How does an antibody hold a surface where charged side chains lie beside hydrophobic ones and exposed backbone? That is the problem posed by this site on an AsnC family transcriptional regulator from Actinomycetota. All structures here are computed, and each change in binding is a model's prediction about the interface rather than a measurement.

Target, possibly one domain of the protein: MVEAFLLIQCDMGTGAAVTGEIRKVPGVVLAHYVTGPYDLVARVEAEDLGTLSKLVDEVQLVPGVTRTMTCPILKV

Starting antibody Fv: VH: EVKLQQSGAELARPGTSVKLSCKASGYLSKRTLFQWIKQRPGQGLEWIGAVIWRSGVTRFSQKFKGKATLTADKSSSTAYMQLSSLSSEDSAVYFCARRVVETSPRTYYIGMYWGQGTSVTVSA VL: DIVMTQSQKFMSTSIGDRVSITCKASQNIYFFLAWYQQKPGQSPKLLIYSASNRNTGVPDRFIGSESGTDFTLTISNMQSEDLADYFCQQLSPLDGAFGAGTKLELK

Numbering runs sequentially along each chain. Antibody residues are marked heavy-chain or light-chain, and all others belong to the target. Each round mutates the incumbent, the best design so far.

## Round 1

Are heavy-chain L33K and light-chain Q27V predicted to make this a weaker binder?

Result: Yes, it is predicted to be far weaker.

In CDR-H1, heavy-chain L33 grazes target L61, while light-chain Q27 in CDR-L1 has no lasting contact. The variant cannot be placed reliably. A charge beside leucine may be costly, but neither mutation is tested alone.

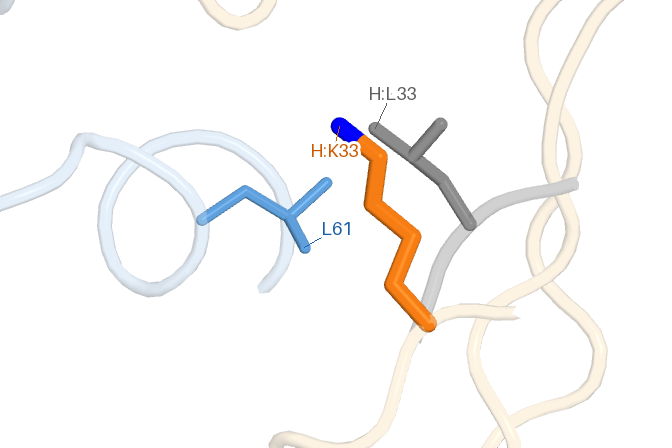
Heavy-chain L33K near target L61, with the old side chain gray, the new one orange and target residues blue. The close-ups each come from a single predicted structure, whose polar contacts are dashed; a bond that most other predictions lack is treated as absent in the text.

## Round 2

How does heavy-chain R59F compare with the incumbent?

Result: It probably underperforms in predicted binding.

This CDR-H2 arginine forms a salt bridge with target E58. Phenylalanine cannot supply that charge, and the variant's placement becomes uncertain.

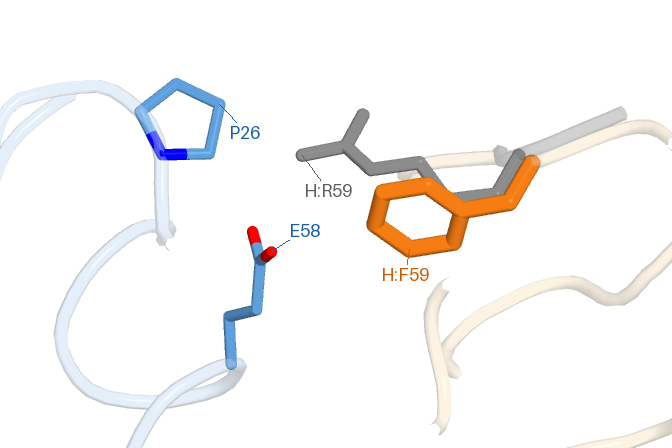
Heavy-chain R59F with target P26 and E58.

## Round 3

Would the heavy-chain R59E variant be expected to bind less well?

Result: Yes, much weaker binding is predicted.

Again no dependable complex emerges. Glutamate removes the salt bridge and probably repels target E58.

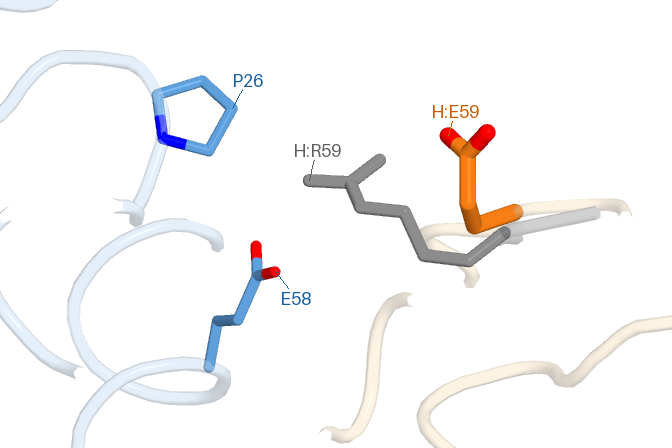
Heavy-chain R59E, overlaid on the earlier pose, with target P26 and E58.

## Round 4

Would heavy-chain P105D with light-chain F31Y and L94F be a step backward?

Result: No, a predicted step forward, and all three are kept.

Light-chain Y31 in CDR-L1 retains the contacts with target T14 and A17 and adds P63, hydrogen bonding to its backbone, plausibly through the new hydroxyl. In CDR-L3, light-chain F94 trades target K24 for E21, V25 and E58. In CDR-H3, heavy-chain D105 brushes Q9 and T66, where proline had no stable contact, and heavy-chain R106 now meets Q9. The credit cannot be divided.

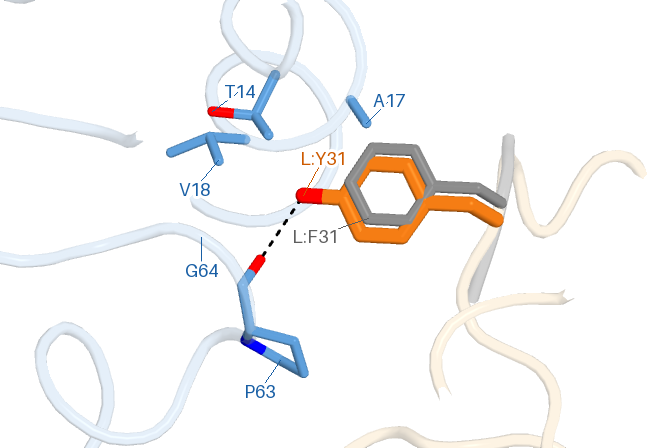
Light-chain F31Y with target T14, A17, V18, P63 and G64.

## Round 5

Would swapping in heavy-chain S55E and I110E improve our hit?

Result: No, a large setback is predicted.

Heavy-chain S55 in CDR-H2 rests against target K54 and D57, and heavy-chain I110 in CDR-H3 against P63. The variant finds no trustworthy fit. Either an acid beside aspartate or a charge against proline could be responsible.

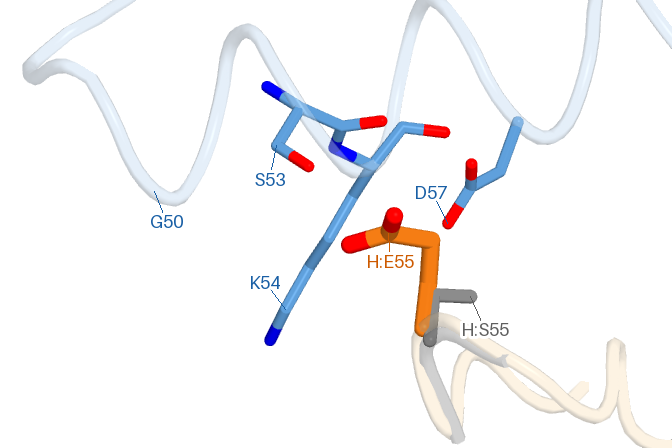
Heavy-chain S55E, overlaid on the earlier pose, with target G50, S53, K54 and D57.

## Round 6

Is light-chain F32M predicted to weaken the binder?

Result: No, predicted binding is about unchanged, and the incumbent stays.

Methionine keeps this CDR-L1 position's contacts with target A17, E21 and P63 but drops V62. Light-chain Y30 gains A16, while light-chain F94 loses E58. A flexible hydrophobic side chain seems to serve as well as the ring.

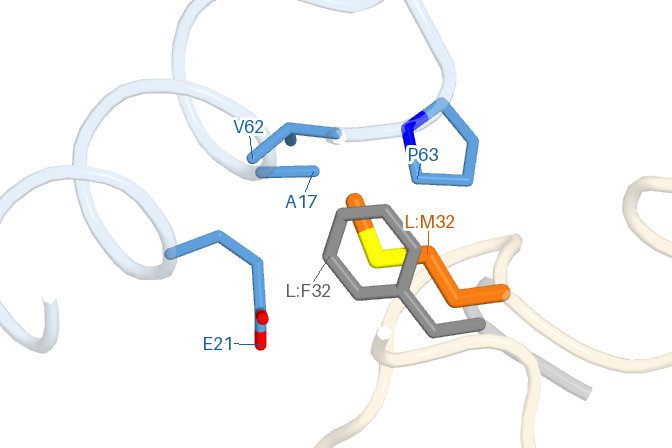
Light-chain F32M with target A17, E21, V62 and P63.

## Round 7

How does heavy-chain T103V measure up to the incumbent?

Result: It probably outperforms it in the model, and is carried forward.

Both residues lie against target T66 from CDR-H3. Valine replaces a hydroxyl with a methyl at nearly the same size, which suggests that this contact prefers a nonpolar surface.

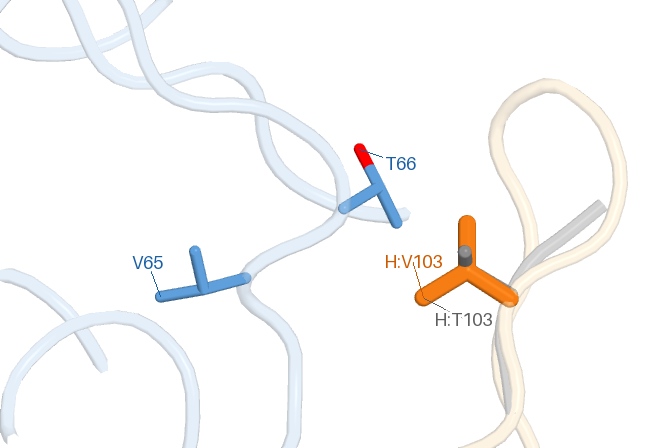
Heavy-chain T103V with target V65 and T66.

## Round 8

Is the heavy-chain S55R variant expected to bind less well?

Result: Yes, far weaker binding is expected.

Arginine keeps serine's contacts, reaches target S53 and forms a salt bridge with D57. Heavy-chain R99 also gains a hydrogen bond to the L61 backbone. Yet light-chain Y31 stops resting on P63, and light-chain P93 on L61. The extra bulk may shift the whole antibody, costing more than a salt bridge repays.

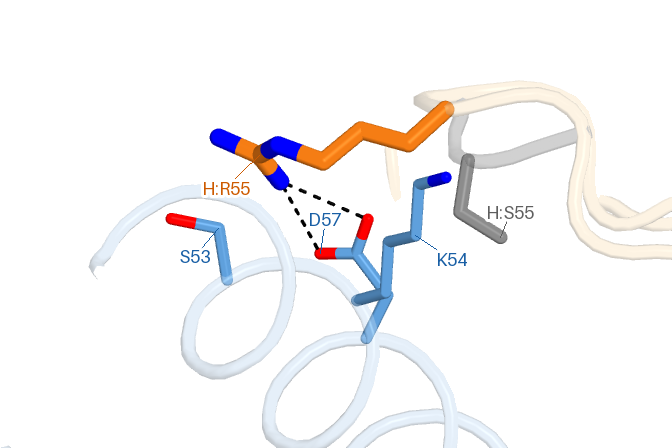
Heavy-chain S55R with target S53, K54 and D57.

## Round 9

Would heavy-chain D105F with light-chain Y31N set the binder back?

Result: Yes, predicted binding worsens sharply.

Heavy-chain position 105 only skims target T66 either way. Light-chain N31 loses the tyrosine's hold on T14, A17 and P63, hydrogen bond included, and light-chain F94 leaves E21. New backbone hydrogen bonds from heavy-chain R99 and R106 do not compensate. Asparagine is probably too short, though it is not tested alone.

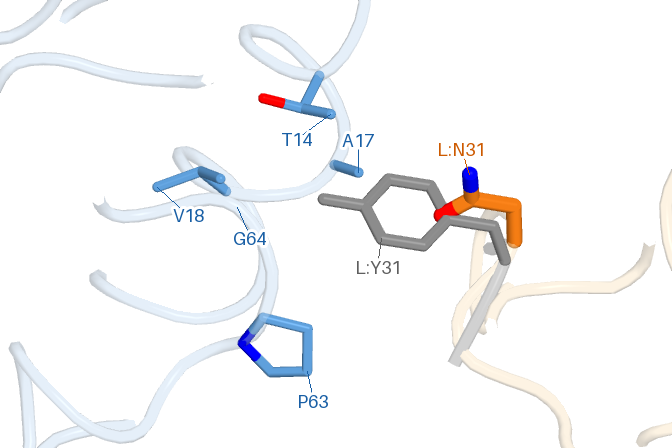
Light-chain Y31N with target T14, A17, V18, P63 and G64.

## Round 10

Would switching to heavy-chain I52L, S55F and V103I improve our hit?

Result: No, the model predicts a major setback.

In CDR-H2, heavy-chain L52 keeps target L61 but exchanges E58 for D57, and heavy-chain F55 adds S53. Heavy-chain I103 stays on T66. Elsewhere, heavy-chain V101 leaves L61, heavy-chain T107 leaves D11, and light-chain Y31 loses its hydrogen bond. Crowding at heavy-chain position 55 would fit round 8, but any of the mutations could contribute.

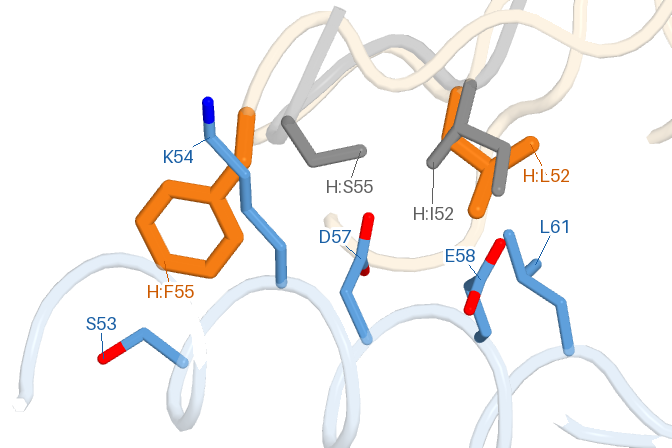
Heavy-chain S55F and I52L with target S53, K54, D57, E58 and L61.

## Round 11

Do heavy-chain R31K and T107S with light-chain F94G make a weaker predicted binder?

Result: Yes, much weaker by prediction.

Heavy-chain R31 in CDR-H1 hydrogen bonds to the backbone of target Q60, V65 and T66, heavy-chain T107 in CDR-H3 touches D11, and light-chain F94 covers E21, V25 and E58. None of the replacements holds a contact. Lysine keeps the charge but lacks arginine's spread of hydrogen bond donors, one possible cause among several.

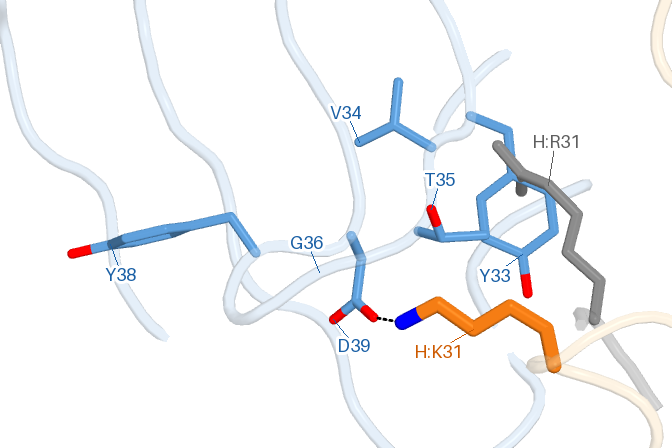
Heavy-chain R31K, with the old binder overlaid on the new pose, beside target Y33, V34, T35, G36, Y38 and D39.

## Round 12

How do heavy-chain Y109R and light-chain F32M together compare with the incumbent?

Result: They probably outperform it in predicted binding, and both are kept.

Heavy-chain position 109 in CDR-H3 has no persistent contact before or after. Light-chain M32 keeps target E21 and P63 but loses A17 and V62. Heavy-chain T107 turns its contact with D11 into a hydrogen bond, and light-chain Y30 gains A16. Since the methionine was neutral in an earlier background, the arginine may help indirectly, perhaps by reshaping its loop.

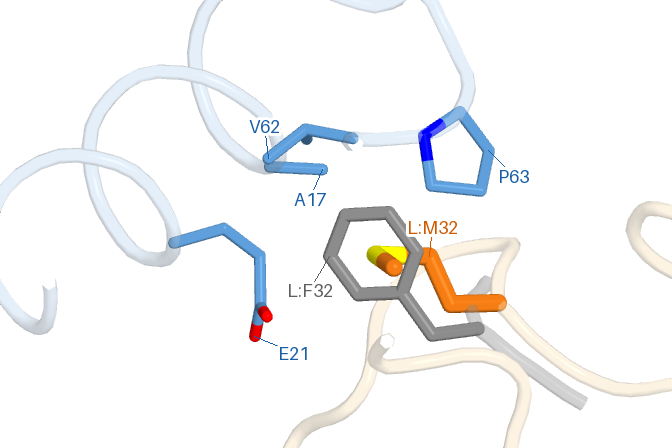
Light-chain F32M with target A17, E21, V62 and P63.

## Round 13

Is weaker binding expected with heavy-chain R54H and light-chain S92Y?

Result: Yes, a steep decline is predicted.

Heavy-chain R54 in CDR-H2 forms a salt bridge with target D57, and light-chain S92 in CDR-L3 hydrogen bonds to E21. The variant has no convincing placement. Histidine is shorter and mostly neutral, and tyrosine is much bulkier than serine, so both interactions are plausibly disrupted.

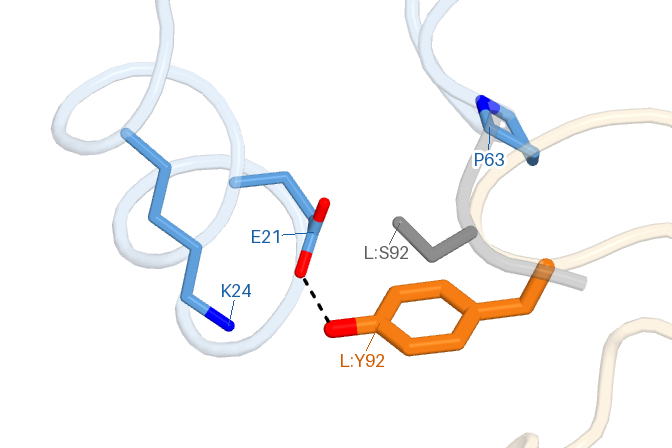
Light-chain S92Y with target E21, K24 and P63.

## Round 14

Would light-chain L91Q be a step backward?

Result: No, a computed step forward, giving a new incumbent.

Leucine and glutamine alike make only glancing contact with target P63 from CDR-L3. The contacts do not explain the gain.

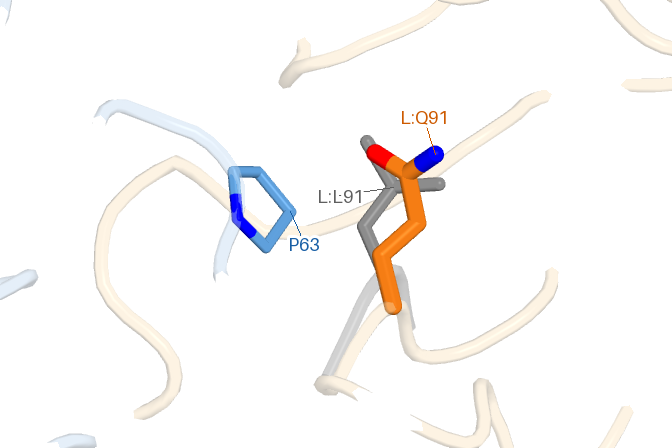
Light-chain L91Q with target P63.

## Round 15

Would swapping in heavy-chain R59L improve our hit?

Result: No, a large loss of binding is predicted.

The salt bridge to target E58 goes, and the pose becomes unreliable. Aromatic, acidic and aliphatic replacements all fall short, which points to a need for positive charge.

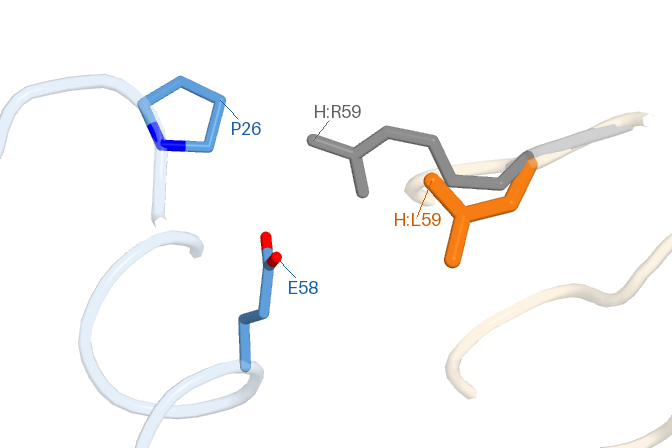
Heavy-chain R59L, overlaid on the earlier pose, with target P26 and E58.

## Round 16

Do heavy-chain K30T and R54L with light-chain F94I weaken predicted binding?

Result: Yes, it is modelled as weaker.

Heavy-chain L54 still touches target D57 but cannot form the salt bridge. Heavy-chain T30 in CDR-H1 loses a faint contact with Q60, and light-chain I94 loses E58. Any of these losses could matter.

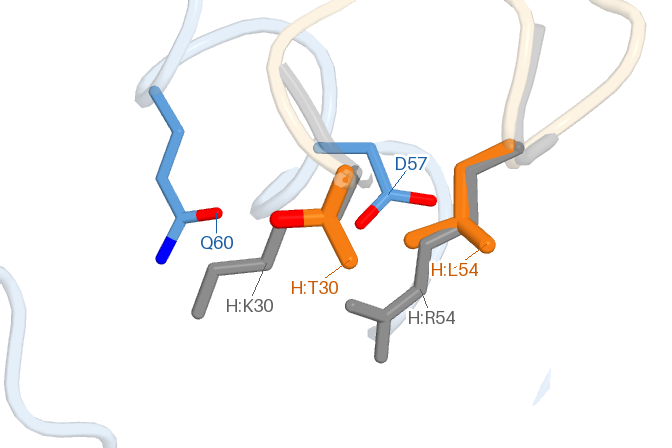
Heavy-chain R54L and K30T with target D57 and Q60.

## Round 17

How do heavy-chain V103Y and R106L fare against the incumbent?

Result: They probably underperform it, by a wide predicted margin.

Tyrosine still meets target T66, but leucine gives up the arginine's light contacts with Q9, D11, M12, P37 and T66. Heavy-chain R31 also loses its hydrogen bond to Q60. Added bulk, lost charge or both may unsettle CDR-H3.

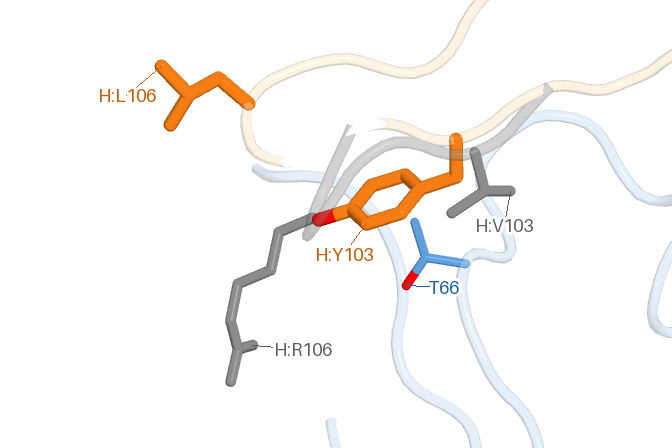
Heavy-chain R106L and V103Y, with the old binder overlaid on the new pose, beside target T66.

## Round 18

Would the heavy-chain V103P variant be expected to bind less well?

Result: No, comparable binding is predicted, and valine stays.

Proline preserves the contact with target T66. Like valine, it is compact and nonpolar, which seems to be enough.

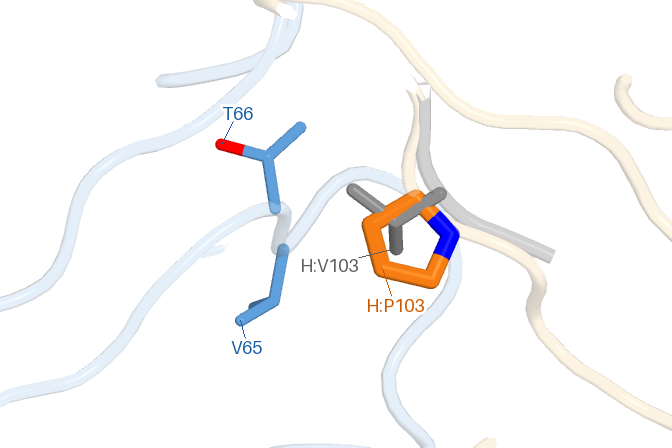
Heavy-chain V103P with target V65 and T66.

## What the target wants

The best design comes from round 14 and carries heavy-chain T103V, P105D and Y109R with light-chain F31Y, F32M, L91Q and L94F. It is predicted to bind far better than the starting antibody, with a confidently modelled interface.

Final design: VH: EVKLQQSGAELARPGTSVKLSCKASGYLSKRTLFQWIKQRPGQGLEWIGAVIWRSGVTRFSQKFKGKATLTADKSSSTAYMQLSSLSSEDSAVYFCARRVVEVSDRTYRIGMYWGQGTSVTVSA VL: DIVMTQSQKFMSTSIGDRVSITCKASQNIYYMLAWYQQKPGQSPKLLIYSASNRNTGVPDRFIGSESGTDFTLTISNMQSEDLADYFCQQQSPFDGAFGAGTKLELK

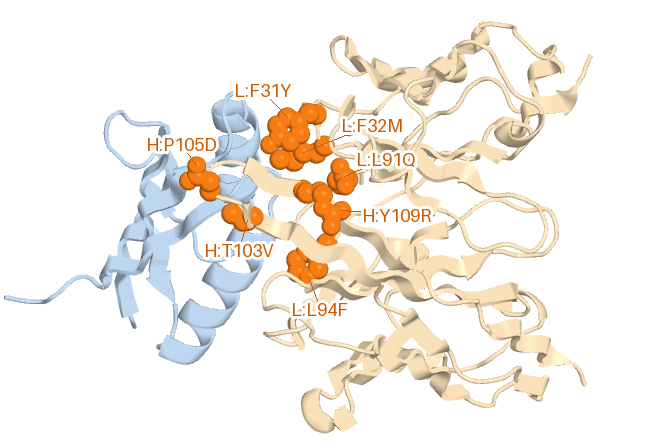
The final complex, with the target pale blue, the antibody pale orange and side chains that differ from the start as orange spheres.

The predictions favor arginines facing the target's acidic helix: heavy-chain R59 for E58 and, on less direct evidence, heavy-chain R54 for D57. Heavy-chain R31 appears suited to the exposed backbone of Q60, V65 and T66.

Around target L61 and P63, the modelled interface rests on hydrophobic heavy-chain I52, V101, Y108 and I110, with phenylalanine or methionine at light-chain position 32. The favored design also has light-chain Y31 spanning A17 and the P63 backbone, light-chain F94 against E58, and glutamine at light-chain position 91. Target T66 appears to prefer a compact nonpolar residue at heavy-chain position 103.

The predictions argue against removing the charge at heavy-chain position 59 or enlarging heavy-chain S55, even to gain a salt bridge. More tentatively, since those mutations come in combinations, they discourage placing charges against L61 or P63 and shrinking the light-chain aromatics at positions 31 and 94.